# A minibinder for Sphingobacterium 2-C-methyl-D-erythritol 4-phosphate cytidylyltransferase

A methionine on a surface helix lies at the centre of this site on the 2-C-methyl-D-erythritol 4-phosphate cytidylyltransferase of Sphingobacterium. With a neighbouring cysteine and leucine it forms a hydrophobic patch, bordered by charged residues, a polar loop and a strand.

The target sequence: MNFVIIVAAGTGSRMNSDLPKQFLDINGVPVIMHTIDCFQQSSVISEVILIISKEMEQFWMDLCLKRQYNTAVHLAFGGSTRFESVKNGLAYIQENFELRTSDYIAVHDGARPIVSDSLIARAFQGAYTHKAIVLAQKSIESVRVGNSTSNSATDRNHIWLVQTPQVFHADLLLQAYRQKEDPLFTDDASVVEKMGNRIYIVEGDAKNIKITYPQDLQIAQFYLNLIKK

The starting minibinder, 78 residues long: MNEYNVNAVKEVIRLFETKPGATALEDVRMIFFATKNYENMKVMYEAYLIVFKYYPDPSDRGKGIKELRELLEKVKAS

Predicted structure:
């Protein structure tokens, strides 16, 4: 089976909004519903686990009623950190499914509402071969390393900007999340890498943006409208 | 009257009577998402709210069951 954990427990403070960013609308549809639909419509994905904060459970259910959104997803609840939230999603999978050596788990940002079916498929194919993969793109900007008063150029062809989904063999990801949380963990791949595992890069997509700032909603709307055309 | 809602509310009562509170709440969420008709979704949301209110404390289970039975009678009458 192929699982996806969609992480949507954050507050989105950089959006200057009372609602967490994943619940803001693009084309009249909440960001998180766009994201869920990408995976729910994929023939590759077996089960979707949505992680929201516990405080947002009733809000989520009310929103589903008002939008007549009856797509069945499993609900798990986030912790105080992204690490704990993903760990809680993994615990949900272990408690509710009998995992097998052929099973894979993707972890995806709830604020990335534009993920093509072909991109999801390529990510899982990479994981079937390499056990641990990230989607990433090379930098199109020149890159300098250091601080404002002491820095140098570096080869941007060696710089990869990571995206999600990130896809892992289930046993590997479960083992990785038994580690103690570390401030150096920046994504799920860094958790797996800490155990000594290699991370394979699958080329991502420029449209697979993370909604982070208010203007990203308009950018996402533009991309969604291009796809419909 | 509405046989889907009558049967679904009866199932919610059975789940809340027989399962741990958190498990019952999860099952009720899945019933809500399996419901296709908007008018039926409104009834299932009402059932969800009752379970949500009372599921954390086992001593409140009886209050939740009472309110669910009241909902069942309301559904039967409509």
């Amino acid at each position: 089976m192929n699982f996806v954990i969609i992480v949507a427990a954050g507050t989105g403070s950089r959006m200057n909004s009372d609602l967490p960013k994943q619940f803001l609308d693009i084309n009249g549809v909440p960001v998180i519903m766009h994201t869920i639909d990408c995976f729910q419509q994929s023939s590759v994905i077996s089960e979707v686990i949505l992680i929201i904060s516990k405080e947002m459970e009733q809000f989520w259910m009310d929103l589903c009623l008002k939008r007549q959104y009856n797509t069945a997803v499993h609900l798990a609840f986030g912790g105080s950190t992204r690490f704990e939230s993903v760990k809680n999603g993994l615990a949900y999978i272990q408690e509710n499914f009998e995992l097998r050596t052929s099973d894979y788990i993707a972890v995806h940002d709830g604020a990335r509402p534009i993920v093509s079916d072909s991109l999801i498929a390529r990510a899982f194919q990479g994981a079937y071969t390499h056990k641990a993969i990230v989607l990433a793109q090379k930098s199109i900007e020149s890159v300098r390393v250091g601080n404002s008063t002491s820095n140098s150029a570096t080869d941007r062809n060696h710089i990869w900007l990571v995206q999600t989904p990130q896809v892992f063999h289930a046993d590997l990801l479960l083992q990785a999340y038994r580690q103690k949380e570390d401030p150096l963990f920046t994504d799920d791949a860094s958790v797996v890498e800490k155990m000594g595992n290699r991370i394979y890069i699958v080329e991502g997509d420029a449209k697979n943006i993370k909604i982070t700032y208010p203007q990203d909603l308009q950018i996402a709307q533009f991309y969604l409208n291009l796809i419909k055309k | 009257m509405n046989e889907y809602n009558v049967n679904a509310v009866k199932e919610v009562i059975r789940l809340f009577e027989t399962k741990p509170g958190a498990t019952a709440l999860e099952d009720v969420r899945m019933i809500f998402f399996a419901t296709k008709n908007y008018e039926n979704m409104k009834v299932m949301y009402e059932a969800y709210l009752i379970v949500f209110k009372y599921y954390p404390d086992p001593s409140d289970r009886g209050k939740g069951i009472k309110e669910l039975r009241e909902l069942l009678e309301k559904v039967k009458a409509s």

All the structures and binding outcomes here are computed, not measured.

Binder helices 2 and 3 cover the patch, with F32, F33 and Y45 gathered around target M61, while binder R29 and Y48 reach target E57. Each round edits the best binder so far, called the incumbent.

Round 1. The edits are R29E, M30I, F52L and Y55W. R29 forms a salt bridge with target E57, M30 grazes target A72 and V73, F52 rests on target E57 and Q58, and Y55 hydrogen-bonds to target K54. Predicted affinity is far lower, and no reliable pose emerges. Placing a carboxylate opposite target E57 is a likely cause, though the edits cannot be separated.

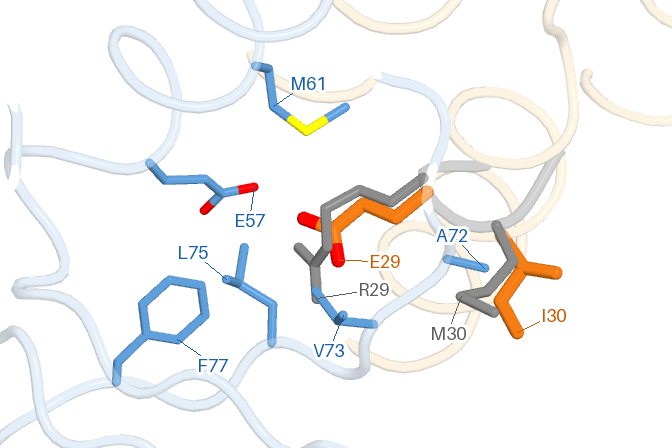
R29E and M30I overlaid on the earlier pose near target E57, M61 and A72, with old side chains gray, new ones orange and target residues blue. Dashes in these pictures mark polar contacts in a single prediction; some don't hold up in repeat predictions, and the text doesn't count them.

Round 2. F33I and Y45L replace two rings flanking target M61: F33 also touches target C64, N70 and A72, and Y45 target D62 and L65. The pair is predicted to weaken binding greatly. The binder's placement becomes uncertain, perhaps because the smaller side chains leave the patch poorly covered.

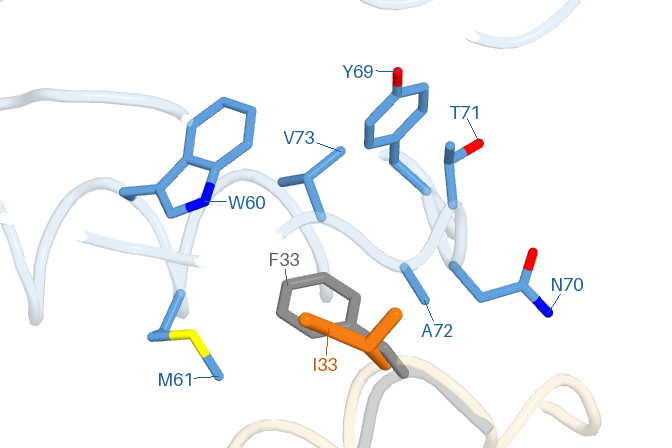
F33I overlaid on the earlier pose, beside target M61, N70 and A72.

Round 3. F33Y adds a hydroxyl to the ring between target M61 and A72, and F52D replaces the ring against target E57 and Q58. The combination is computed to be strongly unfavorable, with no dependable pose. Aspartate probably repels target E57, so the tyrosine cannot be judged separately.

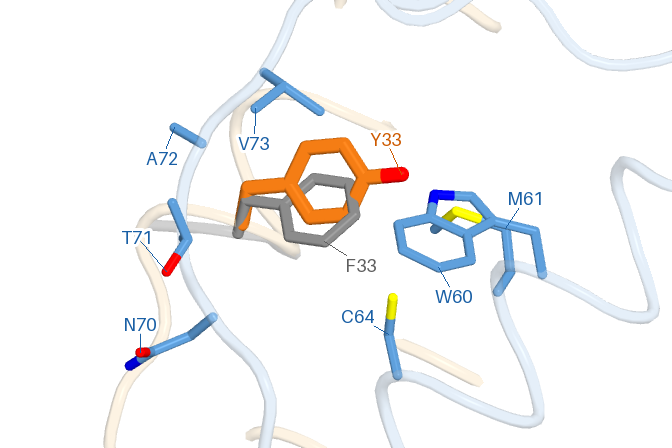
F33Y superimposed on the earlier pose, with target M61, C64 and A72.

Round 4. Y38N replaces a helix 3 ring lying against target L65 and Q68. Predicted affinity is lower. The asparagine hydrogen-bonds to target Q68 but loses L65, and binder R29 now sits near target F77 and the like-charged K54. The new bond apparently does not repay the lost hydrophobic contact.

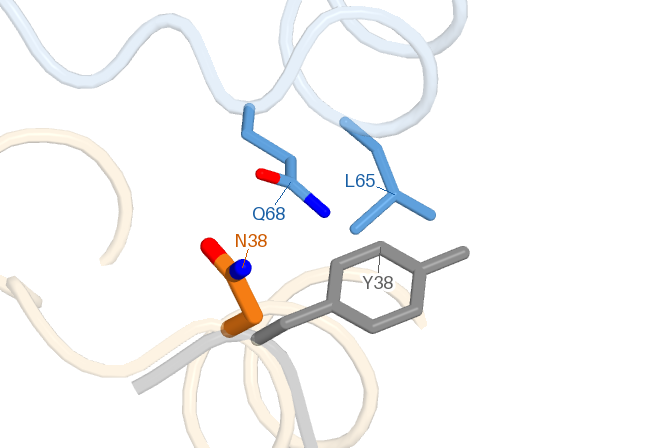
Y38N beside target L65 and Q68.

Round 5. M41K changes another helix 3 residue touching target L65 and Q68. It is predicted to strengthen binding and is carried forward. The lysine keeps target L65 and hydrogen-bonds to target N70, which loses its backbone bond with binder T35, while binder K42 gains contact with L65. Lysine probably suits this border because it offers a hydrocarbon stem to the patch and a polar tip to the loop.

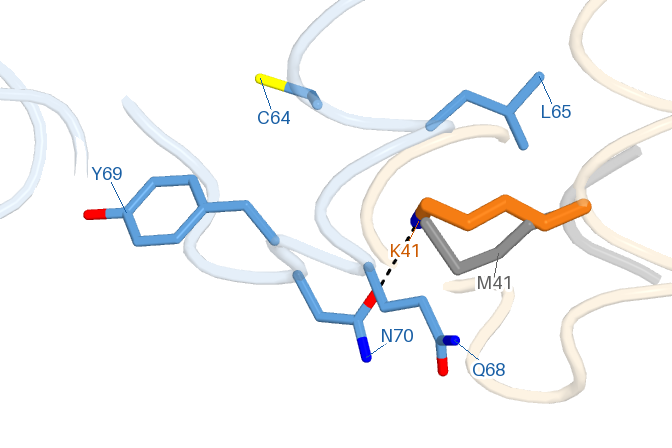
M41K with target L65, Q68 and N70.

Round 6. L25D alters a helix 2 residue that only brushes target E57. Predicted affinity falls sharply, and the binder has no convincing placement. Even from this marginal position, an acid may repel target E57 or compete with it for binder R29.

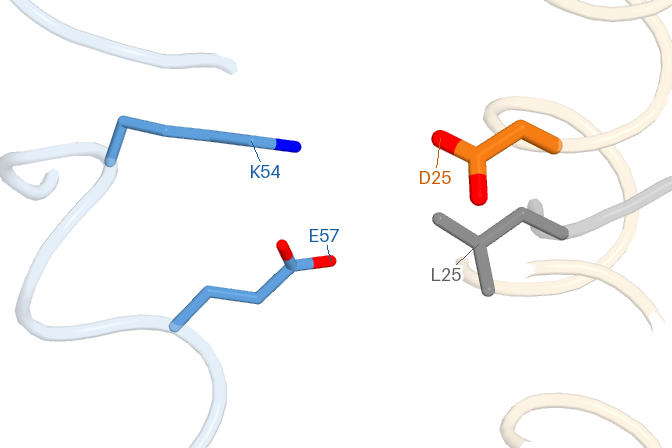
L25D near target K54 and E57.

Round 7. F32Y adds a hydroxyl to the ring seated on target M61, C64 and L65. The edit is computed to be highly unfavorable. No trustworthy pose remains, which suggests that this hydrophobic spot lacks room or a partner for a polar group.

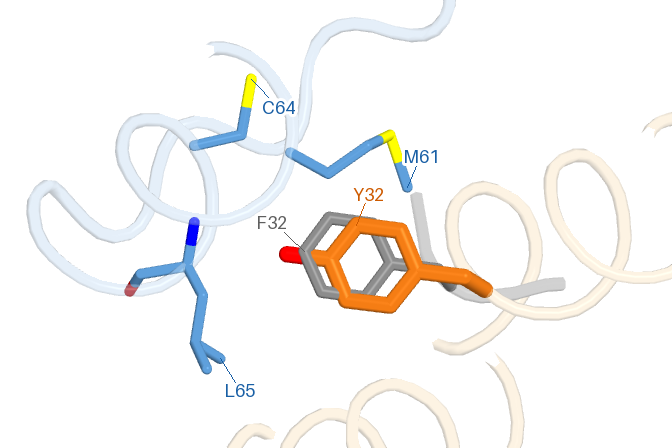
F32Y against target M61, C64 and L65.

Round 8. Y45W enlarges the ring over target M61, D62 and L65, while Y48M replaces a tyrosine that touches target M61 and hydrogen-bonds to E57. Together they are predicted to weaken binding severely, leaving the pose unresolved. Tryptophan may crowd the patch, and methionine cannot supply the tyrosine's hydrogen bond.

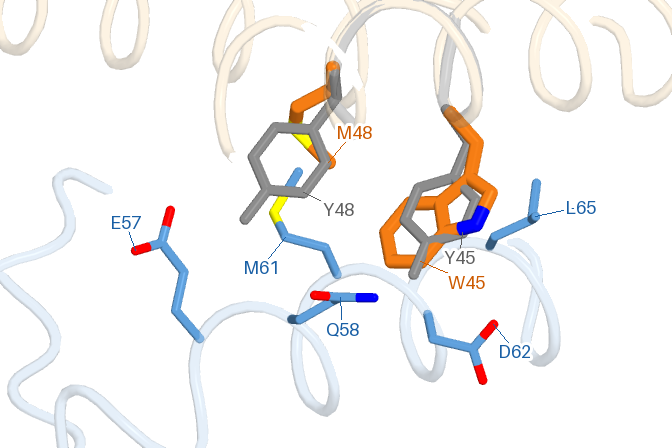
Y45W and Y48M overlaid on the earlier pose, with target E57, M61, D62 and L65.

Round 9. Y38S removes the ring on target L65 and Q68, and L49I reshapes the side chain on target Q58. Predicted affinity is lower. I49 keeps its contact, but S38 scarcely reaches target Q68. Binder K42 leaves target L65, and Y48 fits less closely against target E57. As in round 4, the missing ring is the likelier cause.

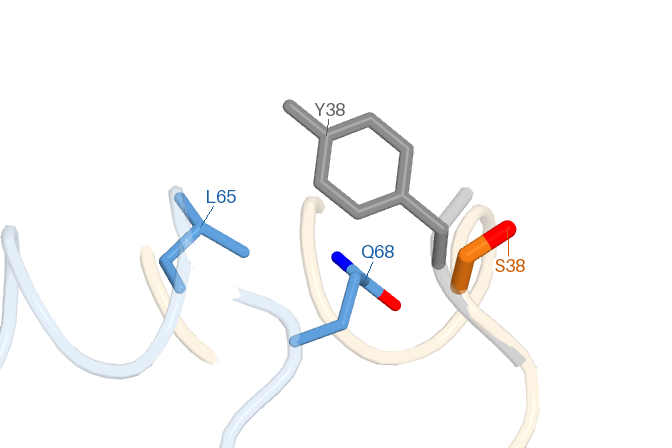
Y38S beside target L65 and Q68.

Round 10. L15F changes a helix 1 residue with no lasting target contact, and F33Q replaces the ring on target M61, C64 and A72. The pair is computed to be favorable and joins the incumbent. Q33 still touches target M61 and A72 and hydrogen-bonds to the V73 backbone. Binder K36 now meets target N70, and K41 bonds to the target Y69 backbone. Glutamine plausibly satisfies an exposed backbone group, although F15 may also help.

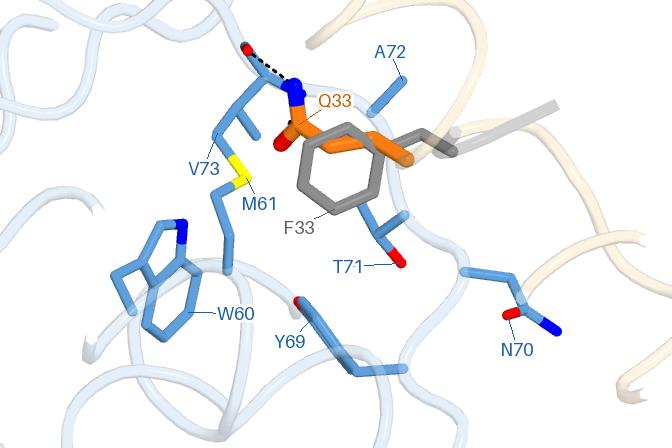
F33Q among target M61, A72 and V73.

Round 11. The edits are F32M, Q33M, K42R and Y45T. F32 and Y45 cover target M61 and L65, Q33 bonds to target V73, and K42 skims target L65. Predicted affinity is much lower, with no settled pose. Losing the central rings or the backbone bond could each account for it.

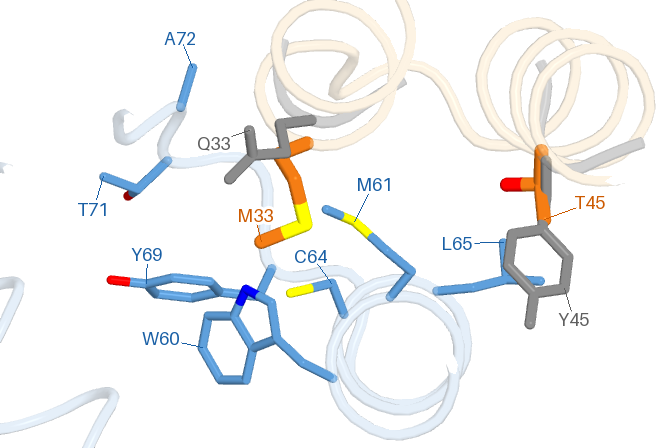
Q33M and Y45T superimposed on the earlier pose, near target M61, L65 and A72.

Round 12. R29Y and Y48F replace the polar partners of target E57, M30R changes a light contact with target A72 and V73, and Y38F alters the ring on target L65 and Q68. The set is predicted to weaken binding greatly. The binder cannot be placed reliably, possibly because target E57 loses both its salt bridge and its hydrogen bond.

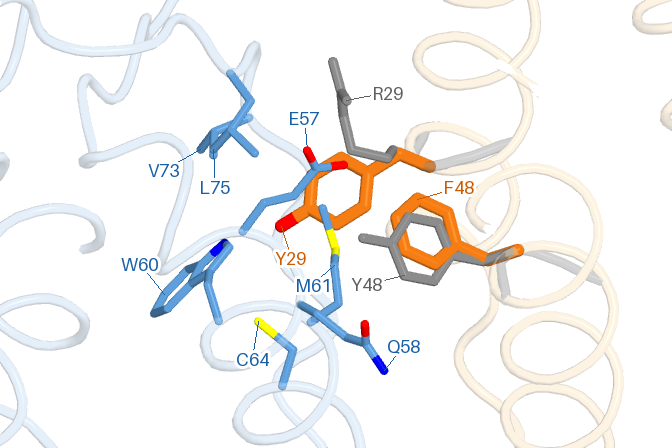
R29Y and Y48F overlaid on the earlier pose, with target E57, M61 and L75.

Round 13. M30F enlarges the residue grazing target A72 and V73, and Q33T shortens the one bonded to the V73 backbone. The result is computed to be strongly unfavorable. F30 reaches target H74, but T33 retains only target A72, and K41 loses its bond to target Y69. Threonine seems too short to do the glutamine's job, though F30 may share the blame.

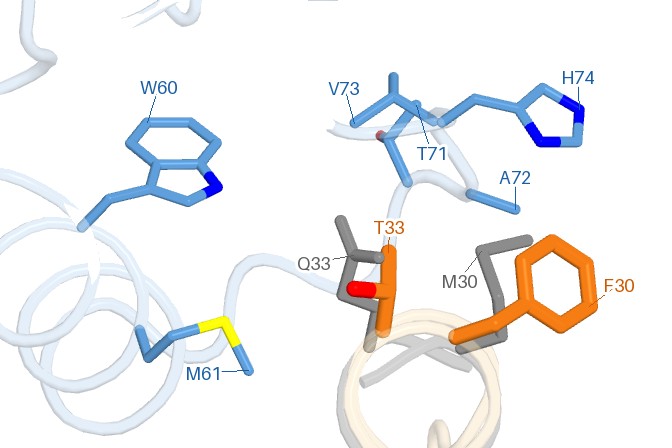
Q33T and M30F near target A72, V73 and H74.

Round 14. Q33F, K36D, N37D and K41R come together. Q33 bonds to target V73, K36 touches target N70, N37 has no stable contact, and K41 spans target L65, Y69 and N70. Predicted affinity drops steeply. F33 makes broad contact but no backbone bond, D36 nearly leaves target N70, and R41 keeps the loop bonds while losing target L65. Any of these losses may matter.

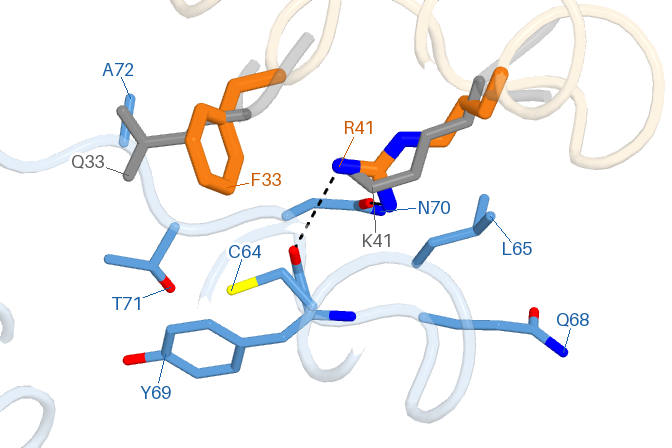
Q33F and K41R with target L65, Y69, N70 and A72.

Round 15. N5L, F16Y and N40D change residues without persistent target contacts, while A34K extends one that just reaches target N70 and A72. Predicted affinity is higher, and all four edits are kept. K34 lies against target A72, and the others still make no steady contact. That modest addition does not clearly explain the gain, so effects within the binder may contribute.

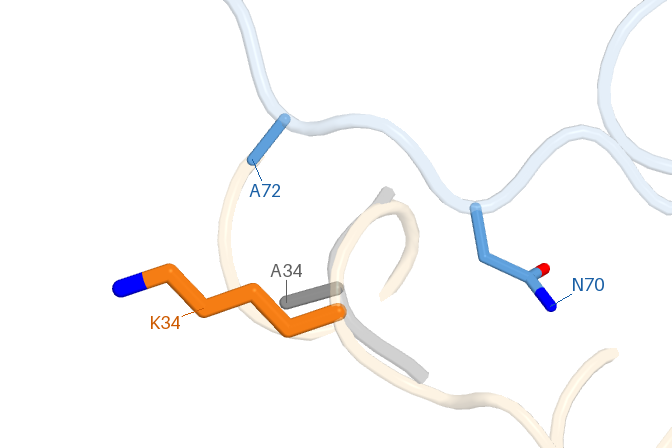
A34K beside target N70 and A72.

Round 16. K41S shortens the residue bridging target L65 and N70, and Y45F removes the hydroxyl from the ring on target M61, D62 and L65. The pair is predicted to weaken binding markedly, and the pose becomes uncertain. Serine probably cannot span that border, though the hydroxyl may matter too.

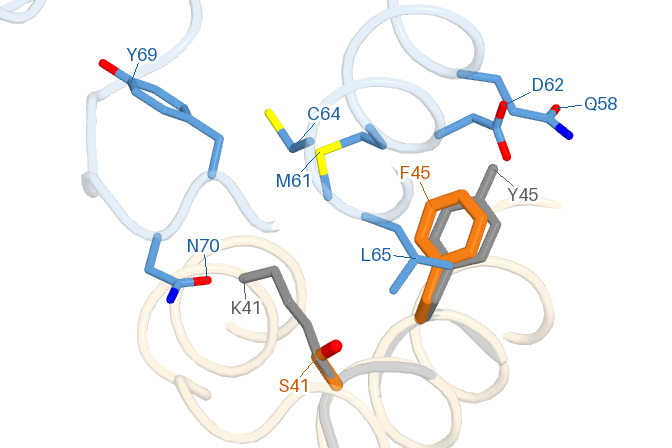
Y45F and K41S overlaid on the earlier pose, with target D62, L65 and N70.

Round 17. The edits are R14E, Q33F, Y38P and M44I. R14 and M44 have no steady target contact, Q33 bonds to target V73, and Y38 covers target L65 and Q68. Predicted affinity is far lower. F33 again trades the backbone bond for wider contact, P38 loses target L65, and binder K34 and K36 leave the target loop. The changes at 33 and 38 are the likeliest causes.

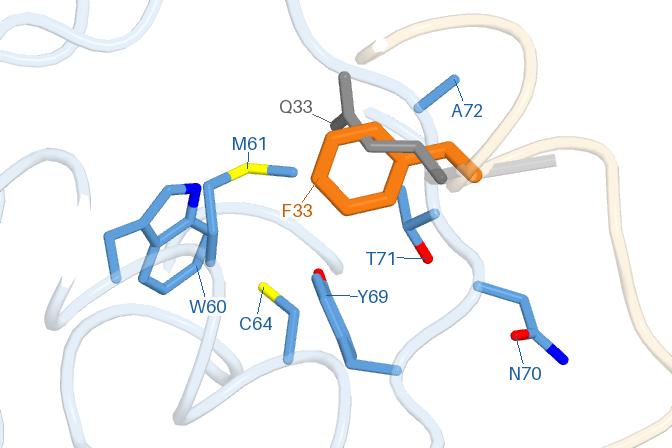
Q33F among target M61, C64, N70 and A72.

The best design is the incumbent from round 15, which carries N5L, L15F, F16Y, F33Q, A34K, N40D and M41K. Its predicted affinity is far higher than that of the starting binder, and its interface is modelled with confidence.

The final sequence: MNEYLVNAVKEVIRFYETKPGATALEDVRMIFQKTKNYEDKKVMYEAYLIVFKYYPDPSDRGKGIKELRELLEKVKAS

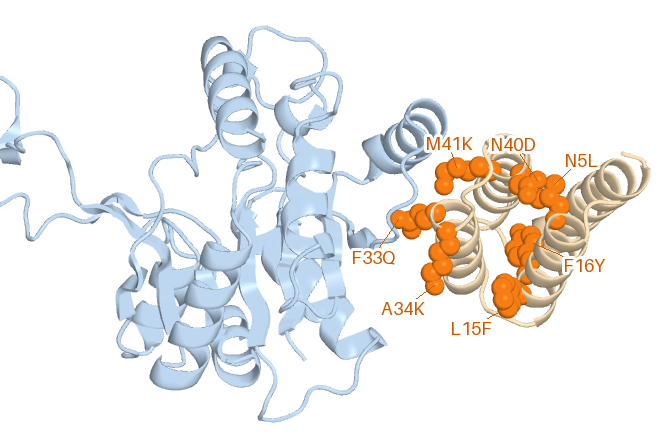
The final complex, with the target pale blue, the binder pale orange and side chains that differ from the start as orange spheres.

The predictions favor an aromatic cover over target M61, C64 and L65, supplied by binder F32 and Y45, with Y38 at the rim. Single edits support phenylalanine over tyrosine at 32 and tyrosine over asparagine at 38, whereas Y45 is only tested in combination. Beside target E57, they favor keeping the positive charge of binder R29, the hydrogen bond of Y48 and the ring of F52, again on evidence from grouped edits.

Toward the target loop, the predictions favor long polar side chains: lysine at binder position 41 to bridge target L65 and N70, and probably glutamine at 33 for the target V73 backbone. They disfavor acids facing target E57, most clearly at binder position 25, as well as short side chains in place of the rings or of those that reach the loop.